Q: The target is a Tsi6 domain-containing protein from Agarivorans, possibly one domain of a longer chain: MNYSKLSASSGLALVEFSKKNISSIEEAIYDSILAQLTFISDEAKQGRNPRTSLPKGKTFTYGVLASRNFASPEELKLKGLLDEVTSHLYPEDYQ
The starting binder is a nanobody: EVQLVESGGGLVQPGGSLRLSCAASGRTSSTHFMGWYRQAPGKGRELVAGIDSGGDPIGYADSVKGRFTISRDNAKNTLYLQMNSLRPEDTAVYYCAFITVDLSGDEVKFYIYWGQGTLVTVSS

Here is the predicted structure of the unmutated complex.
């Protein structure tokens, strides 16, 4: 896992999501994604794999939240930031 | 539960300085992130600055970079925002936020807690 790339991508996504500037996205969805990105960024900065900090069989939900709720061009741009995070969080799926 | 109390807001002239504090109480064993957000009249709440559990700043909004400094005192469980070279556009209600993770149950639960806000007015 490239922790530097994971930290950078999650940090960028965190800043963009924290702006909360797309009114069609519910605040609860913003807050859930913000909390997850913050956890991922913090673990990556400490050189820890965020996936192993979760209980066995549990996974992050930000991808499902975006898949279910993001459809407009501006929303899909935010989803693209999350997809970049996923590419570094699950690097084996992108080999 | 985590409870957050902001302080340090007030009226200040352009070019002035303020230091905001956010005291957290309650369960904090799973806190991973603290940050300052602000909300100007008629606008949404936006990130000003964030800091990770190790005390490293995660990021600053472009509009405050070089002027504001986020810090935390883990022993006191307190978040600070030093605001220098204040401008009228910095006028807003400032909120602190704590992000916690609860790993104790069968589900991973991610929470964000908000303080009540403290008003900062920059006016001549």
């Amino acid at each position: 896992m490239n922790y530097s790339k994971l930290s950078a991508s999650s940090g960028l996504a965190l800043v963009e999501f924290s702006k909360k500037n797309i009114s069609s996205i519910e605040e609860a969805i913003y807050d859930s994604i913000l909390a997850q990105l913050t956890f991922i960024s913090d673990e990556a900065k400490q050189g820890r794999n965020p996936r192993t900090s979760l209980p066995k069989g549990k996974t992050f939900t930000y991808g499902v939240l975006a898949s279910r709720n993001f459809a407009s061009p501006e929303e899909l741009k935010l989803k693209g930031l999350l997809d970049e995070v996923t590419s570094h969080l699950y690097p084996e799926d992108y080999q | 539960e985590v409870q957050l109390v902001e302080s340090g807001g007030g009226l200040v002239q352009p070019g002035g300085s303020l230091r905001l504090s956010c005291a957290a109480s309650g369960r904090t064993s799973s806190t991973h992130f603290m940050g300052w957000y602000r909300q100007a009249p008629g606008k949404g709440r936006e990130l000003v600055a964030g800091i990770d559990s190790g005390g490293d700043p995660i990021g600053y909004a472009d509009s405050v970079k070089g002027r504001f400094t986020i810090s935390r005192d883990n022993a006191k469980n307190t978040l600070y925002l030093q605001m220098n070279s204040l401008r009228p556009e910095d006028t807003a209600v400032y909120y602190c936020a704590f992000i916690t993770v609860d790993l104790s149950g069968d589900e991973v639960k991610f929470y964000i807690y908000w303080g009540q806000g403290t008003l900062v007015t920059v006016s001549s």
Where do they meet?

A: On a patch built mostly from target helices, running from Ser18 to Gln46, with loop residues Lys20, Leu54, Pro55, Lys58, Thr59 and Phe60 at its edge. It mixes greasy side chains (Leu34, Ala35, Phe39) with charged ones (Asp31, Asp42, Lys45). The binder's third loop, CDR3, supplies much of the contact, helped by CDR1, CDR2 and a few framework residues. Residues are numbered sequentially along each chain, not by an antibody scheme. Every structure and every binding outcome discussed here is computed; none is a laboratory measurement.

Q: The first step is leucine 103 to aspartate, in CDR3. Leu103 rests against target Pro55. Does the variant bind the target more or less avidly than the parent sequence?

A: Less avidly, by prediction, so Leu103 stays. The model gives no reliable placement for Asp103. A likely reason is that a charged side chain is a poor substitute for a greasy one beside a proline.

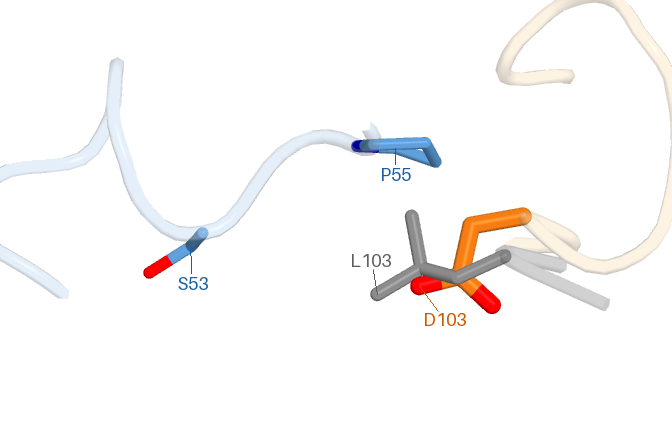
Leucine 103 to aspartate near target Ser53 and Pro55, with the old side chain in gray, the new one in orange and the target's residues in blue. Here and below, any dashes link polar atoms that lie close in one sampled model; the description keeps to bonds found in a majority of the models.

Q: Next, isoleucine 99 to tryptophan, also in CDR3. Ile99 sits against target Ala35 and Thr38. Where does the variant stand relative to the parent sequence?

A: Behind it, the model predicts, and Ile99 is kept. No dependable contacts can be read for Trp99. Tryptophan is much bulkier than isoleucine, so it may simply be too large for this spot.

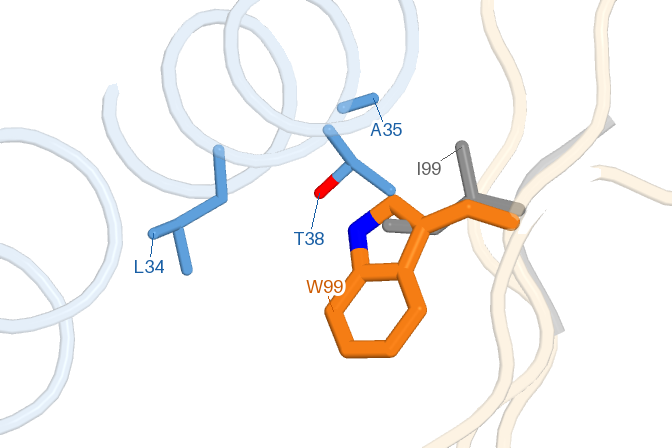
Isoleucine 99 to tryptophan, with target Leu34, Ala35 and Thr38.

Q: The next step pairs glycine 54 to glutamine, in CDR2, with valine 108 to tyrosine, in CDR3. Gly54 has no steady target contact; Val108 lies against target Leu54, Pro55 and Lys58. Gain, loss or neutral?

A: Neutral, as predicted, and neither mutation is carried forward. Tyr108 keeps all three of Val108's contacts and adds a hydrogen bond to the backbone of target Thr59, while Gln54 only grazes target Gln46. Elsewhere, Leu103 loses Pro55 and the backbone of Asp106 loses its hydrogen bond to target Lys58. Perhaps the gains and losses cancel.

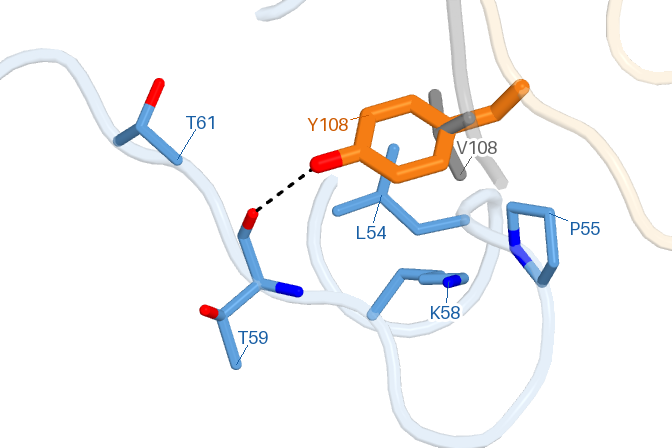
Valine 108 to tyrosine, with target Leu54, Pro55, Lys58, Thr59 and Thr61.

Q: Now aspartate 106 to threonine with valine 108 to leucine, both in CDR3. Asp106 offers a backbone hydrogen bond to target Lys58, and Val108 has the contacts just described. Is the pair more avid than the parent sequence, or less?

A: Equally avid, according to the prediction, and the parent sequence is unchanged. Thr106 has only a marginal contact with Lys58. Leu108 still covers target Leu54 and Pro55 but no longer Lys58. One greasy side chain has replaced another at 108, which may be why little changes.

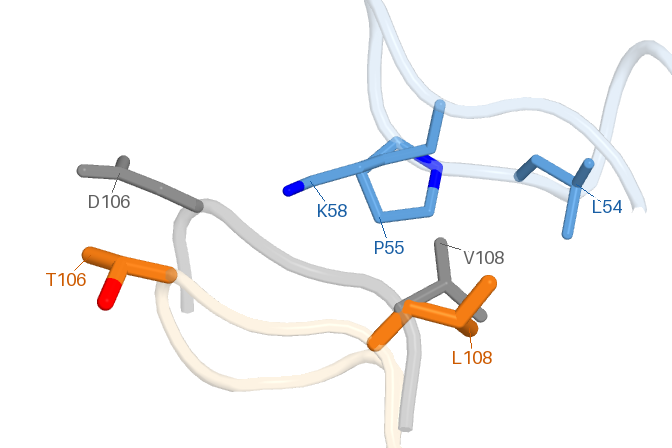
Valine 108 to leucine and aspartate 106 to threonine, with target Leu54, Pro55 and Lys58.

Q: Phenylalanine 110 to lysine comes next. This CDR3 residue touches target Ala35, Gln36, Phe39 and Phe60. Is the variant ahead of the parent sequence or behind it?

A: Behind it in the predicted ranking, so Phe110 remains. The contacts of Lys110 can't be modelled with any certainty. Lysine has a charge and no aromatic ring, and probably fits poorly among residues such as Phe39 and Phe60.

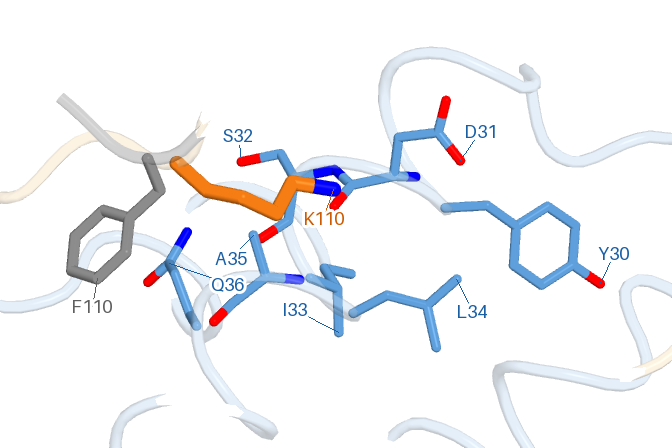
Phenylalanine 110 to lysine, laid onto the earlier design's pose, with target residues Tyr30 to Gln36.

Q: The next step joins tyrosine 111 to phenylalanine and isoleucine 112 to leucine, near the end of CDR3. Tyr111 has no steady target contact, while Ile112 sits against target Asp31. How would you label the pair?

A: A predicted loss; both original residues stay. Neither new side chain is placed securely, and the contacts don't explain the result. Both changes are mild, and because they came together, the blame can't be assigned to either.

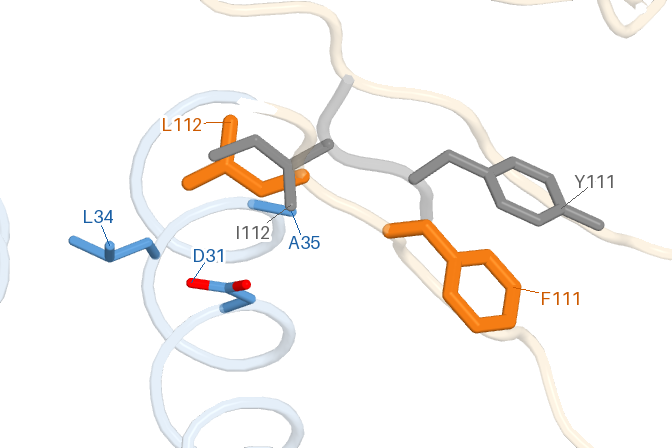
Isoleucine 112 to leucine and tyrosine 111 to phenylalanine, with target Asp31, Leu34 and Ala35.

Q: Then phenylalanine 33 to leucine, in CDR1, together with valine 108 to serine. Phe33 rests on target Thr38, and Val108 on Leu54, Pro55 and Lys58. More avid, or less?

A: Less avid, the model expects, and neither mutation is kept. It offers no clear view of Leu33 or Ser108. Both replacements are smaller, and serine is also polar, so lost greasy contact is a plausible cause, though the two effects can't be separated.

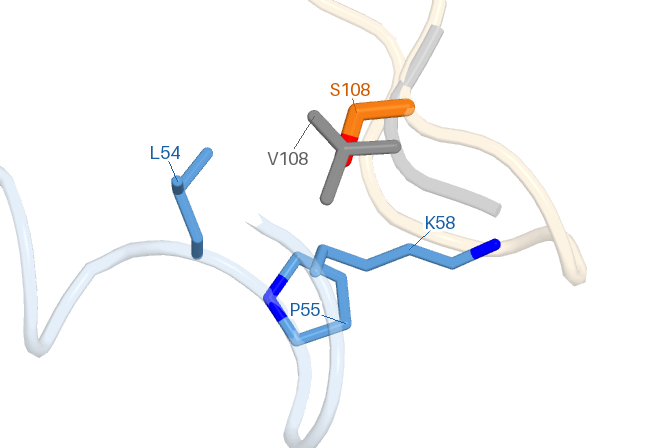
Valine 108 to serine, with target Leu54, Pro55 and Lys58.

Q: Position 99 returns with isoleucine 99 to phenylalanine. Ile99 still touches target Ala35 and Thr38. Where does this one stand?

A: Ahead of the parent sequence, by prediction, so Phe99 is carried forward. Phe99 keeps both contacts and adds target Leu34. Binder His32 also gains contact with Thr38, plus hydrogen bonds to Thr38 and to the backbone of Phe39, while Leu103 loses Pro55. The larger, flat ring probably covers more of the greasy surface than isoleucine, without tryptophan's extra bulk.

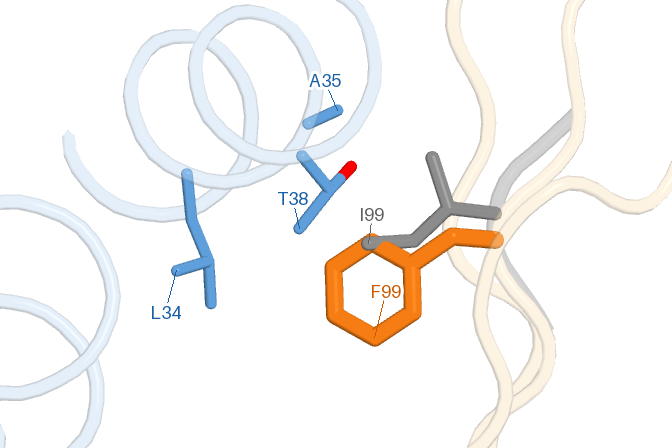
Isoleucine 99 to phenylalanine, with target Leu34, Ala35 and Thr38.

Q: With Phe99 in the parent sequence, the next step is phenylalanine 99 to lysine plus isoleucine 112 to valine. Phe99 touches target Leu34, Ala35 and Thr38; Ile112 now touches Asp31, Leu34 and Ala35. Gain, loss or neutral?

A: Loss, and a large one in the prediction; Phe99 and Ile112 stay. Neither replacement has a trustworthy position. A charged lysine in place of an aromatic ring is the more drastic change, but the pairing leaves valine's share unknown.

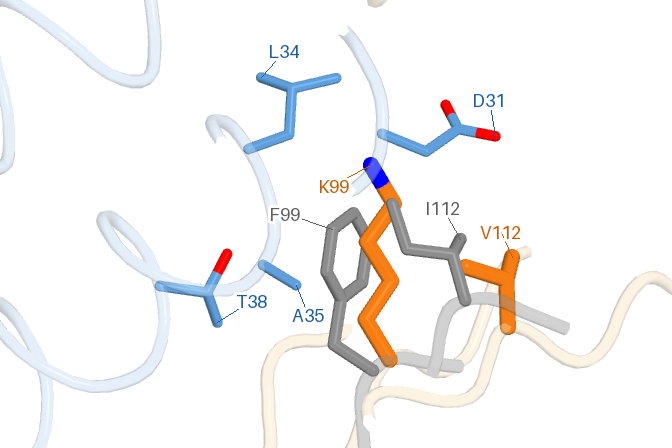
Phenylalanine 99 to lysine and isoleucine 112 to valine, with target Asp31, Leu34, Ala35 and Thr38.

Q: Valine 101 to isoleucine is a small change in CDR3. Val101 lies against target Phe39. Is the variant more or less avid than the parent sequence?

A: Less avid, by the model's estimate, so Val101 remains. Ile101 can't be placed with confidence. The two side chains are alike in character and differ slightly in size; a tight fit is possible, but the contacts don't show it.

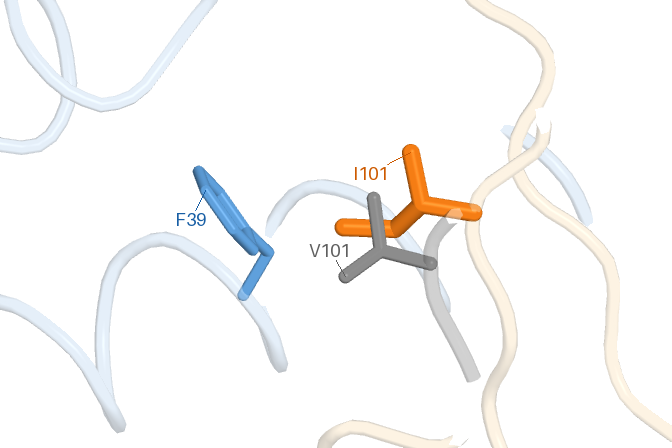
Valine 101 to isoleucine, with target Phe39.

Q: In CDR2, aspartate 52 to tyrosine is combined with aspartate 56 to leucine. Asp52 forms a salt bridge with target Lys45 but also sits close to target Asp42, which has the same charge. Asp56 makes only a slight contact with Lys45. Where does the pair stand?

A: Far ahead of the parent sequence in the predicted ranking, and both mutations are carried forward. Tyr52 now rests against Asp42 and hydrogen-bonds to Lys45, while Leu56 has no steady target contact. Removing a negative charge from beside Asp42 likely helps, though the two mutations weren't tried apart.

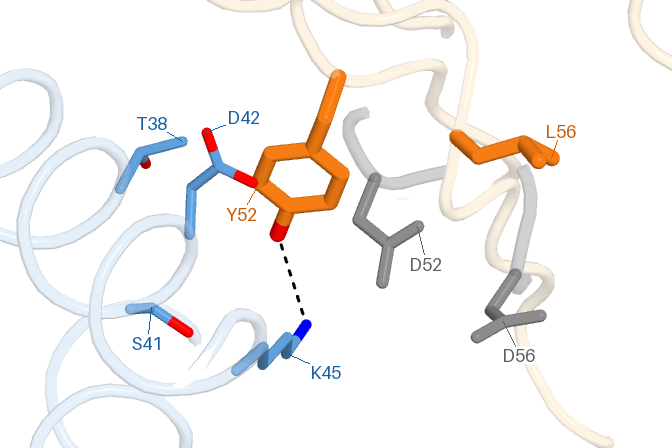
Aspartate 52 to tyrosine and aspartate 56 to leucine, with target Thr38, Ser41, Asp42 and Lys45.

Q: The parent sequence now has Phe99, Tyr52 and Leu56. Next is phenylalanine 99 to leucine, where Phe99 covers target Leu34, Ala35 and Thr38. How is it labelled?

A: A large loss, as predicted; Phe99 is retained. The model settles on no firm contacts for Leu99. Leucine is greasy too, so what is missing is probably the size and flatness of the aromatic ring.

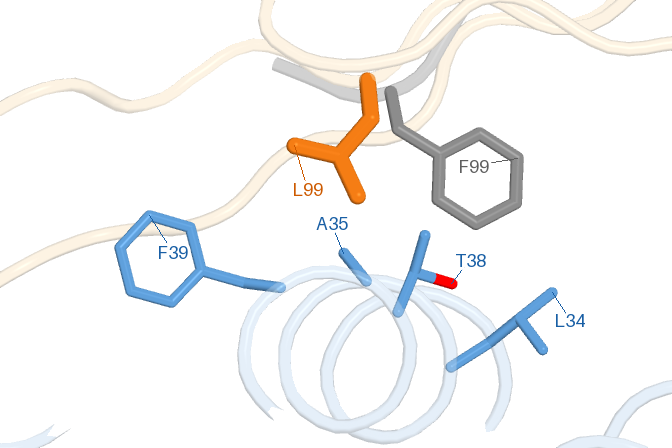
Phenylalanine 99 to leucine, with target Leu34, Ala35, Thr38 and Phe39.

Q: Phenylalanine 110 to leucine makes a similar swap at the residue touching target Ala35, Gln36, Phe39 and Phe60. More avid, or less?

A: Far less avid, the prediction says, so Phe110 stays. Here the whole pose shifts. Leu110 now meets target Asp31, Leu34 and Ala35. His32 gains a hydrogen bond to Asp42, Val101 reaches Thr38 and Leu103 reaches Phe39, but Phe33 loses Thr38 and Phe99 loses Leu34. Binder Arg45 also moves away from the like charge of target Lys20. Leucine probably can't replace the ring's broad contact, and the new contacts don't appear to compensate.

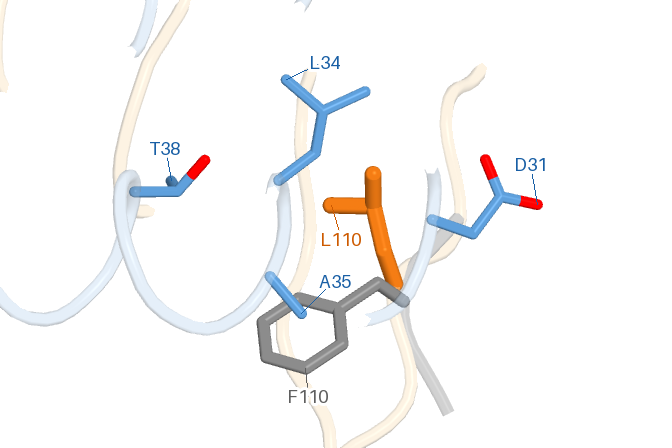
Phenylalanine 110 to leucine, with the old binder laid onto the new pose and target Asp31, Leu34, Ala35 and Thr38 drawn.

Q: Isoleucine 112 to lysine places a positive charge near target Asp31. Ile112 touches that residue along with Leu34 and Ala35. Is the variant ahead or behind?

A: Far behind the parent sequence, by prediction, and Ile112 is kept. No convincing arrangement emerges for Lys112, so a salt bridge with Asp31 can't be claimed. The loss of greasy contact with Leu34 and Ala35 may outweigh any attraction between charges.

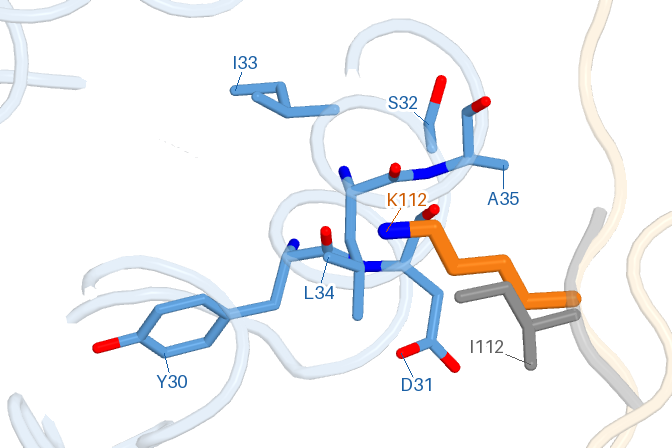
Isoleucine 112 to lysine, laid onto the earlier design's pose, with target residues Tyr30 to Ala35.

Q: In CDR1, histidine 32 to tyrosine changes a residue resting on target Phe39. Gain, loss or neutral?

A: A predicted gain, so Tyr32 joins the parent sequence. It keeps Phe39 and adds a hydrogen bond to the backbone of target Ala35. Binder Arg45 also gains one to the backbone of target Ser18. Tyrosine plausibly suits the site by offering both a larger ring and a polar group.

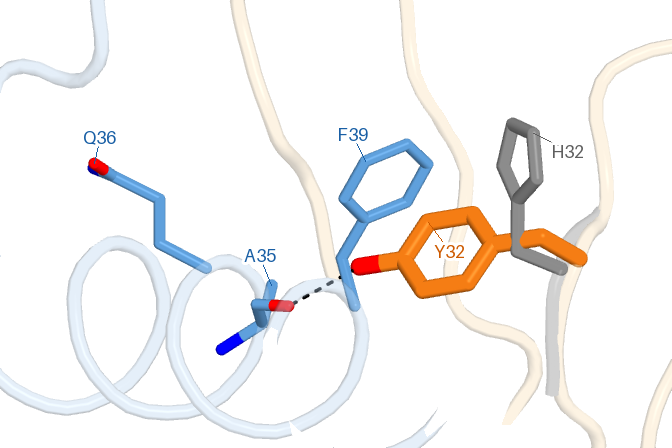
Histidine 32 to tyrosine, with target Ala35, Gln36 and Phe39.

Q: Then tyrosine 111 to isoleucine with isoleucine 112 to tyrosine, which swaps two neighbours. Tyr111 has a faint contact with target Ala35; Ile112 touches Asp31, Leu34 and Ala35. More avid, or less?

A: Much less avid in the model's ranking, and the original order stays. Neither residue's new contacts can be trusted. Tyrosine is bulkier and more polar than isoleucine, which may not suit position 112, but the pair can't be untangled.

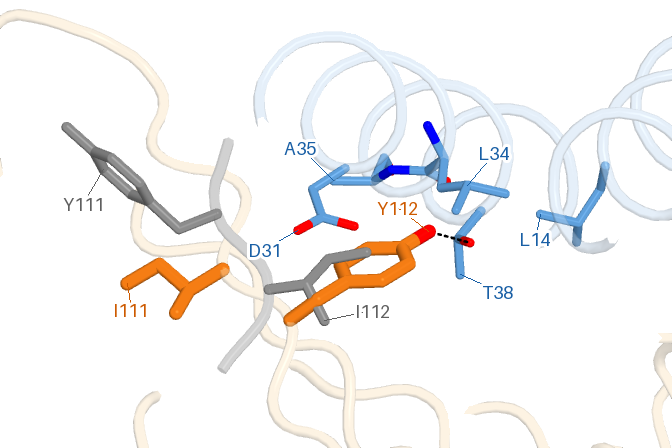
Isoleucine 112 to tyrosine and tyrosine 111 to isoleucine, with target Leu14, Asp31, Leu34, Ala35 and Thr38.

Q: Phenylalanine 110 to arginine again affects the contacts with target Ala35, Gln36, Phe39 and Phe60. Where does it stand?

A: Far behind the parent sequence, the model predicts, and Phe110 stays. Arg110 has no well-defined position. As with lysine, a charged chain is probably a poor replacement for an aromatic ring here.

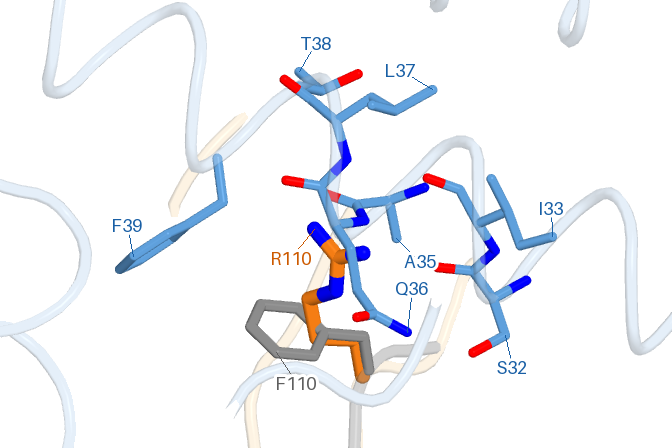
Phenylalanine 110 to arginine, laid onto the earlier design's pose, with target Ser32, Ile33 and Ala35 to Phe39.

Q: With no more mutations to consider, which sequence is best?

A: The parent sequence with Tyr32, Tyr52, Leu56 and Phe99, predicted to bind far better than the starting nanobody: EVQLVESGGGLVQPGGSLRLSCAASGRTSSTYFMGWYRQAPGKGRELVAGIYSGGLPIGYADSVKGRFTISRDNAKNTLYLQMNSLRPEDTAVYYCAFFTVDLSGDEVKFYIYWGQGTLVTVSS

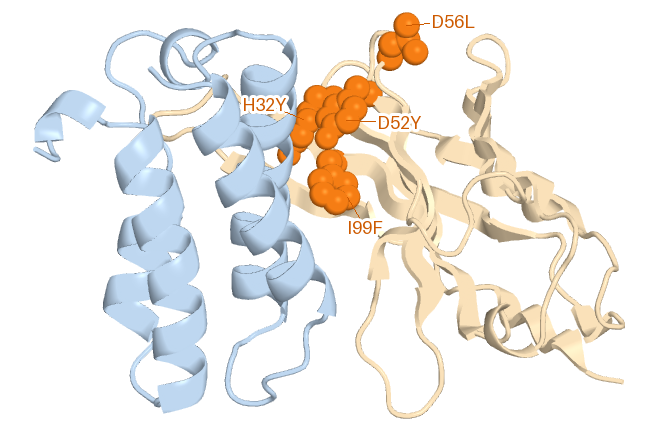
The whole final complex, with the target in pale blue, the binder in pale orange and the side chains that differ from the start as orange spheres.

Q: What does this target want from a binder?

A: The predictions favor a greasy, largely aromatic CDR3 against the target's helices. Position 99 does best with phenylalanine: isoleucine ranks lower, and tryptophan and leucine each fall behind the sequence they were tried in. Position 110 also wants phenylalanine, since leucine, lysine and arginine all lose. Isoleucine is favored at 112; lysine alone fails there despite nearby Asp31, while leucine, valine and tyrosine were tried only in losing pairs. Valine at 101 and leucine at 103 are each preferred to the one alternative tried.

Position 108 is more forgiving. Tyrosine and leucine hold level in pairs, whereas serine appears in a losing pair with a change at Phe33, so neither residue's role is isolated.

Around the CDR3 core, tyrosine is favored at 32, where it can meet Phe39 and the backbone of Ala35. Tyrosine at 52 looks favorable beside Asp42, though its benefit can't be separated from that of Leu56. The final model also shows Arg45 bonding to the backbone of Ser18 and Trp114 to Asp31, but neither binder residue was varied.

The main things to avoid are positive charges at 110 and 112, a negative charge at 103 and, more tentatively, acidic residues facing Asp42.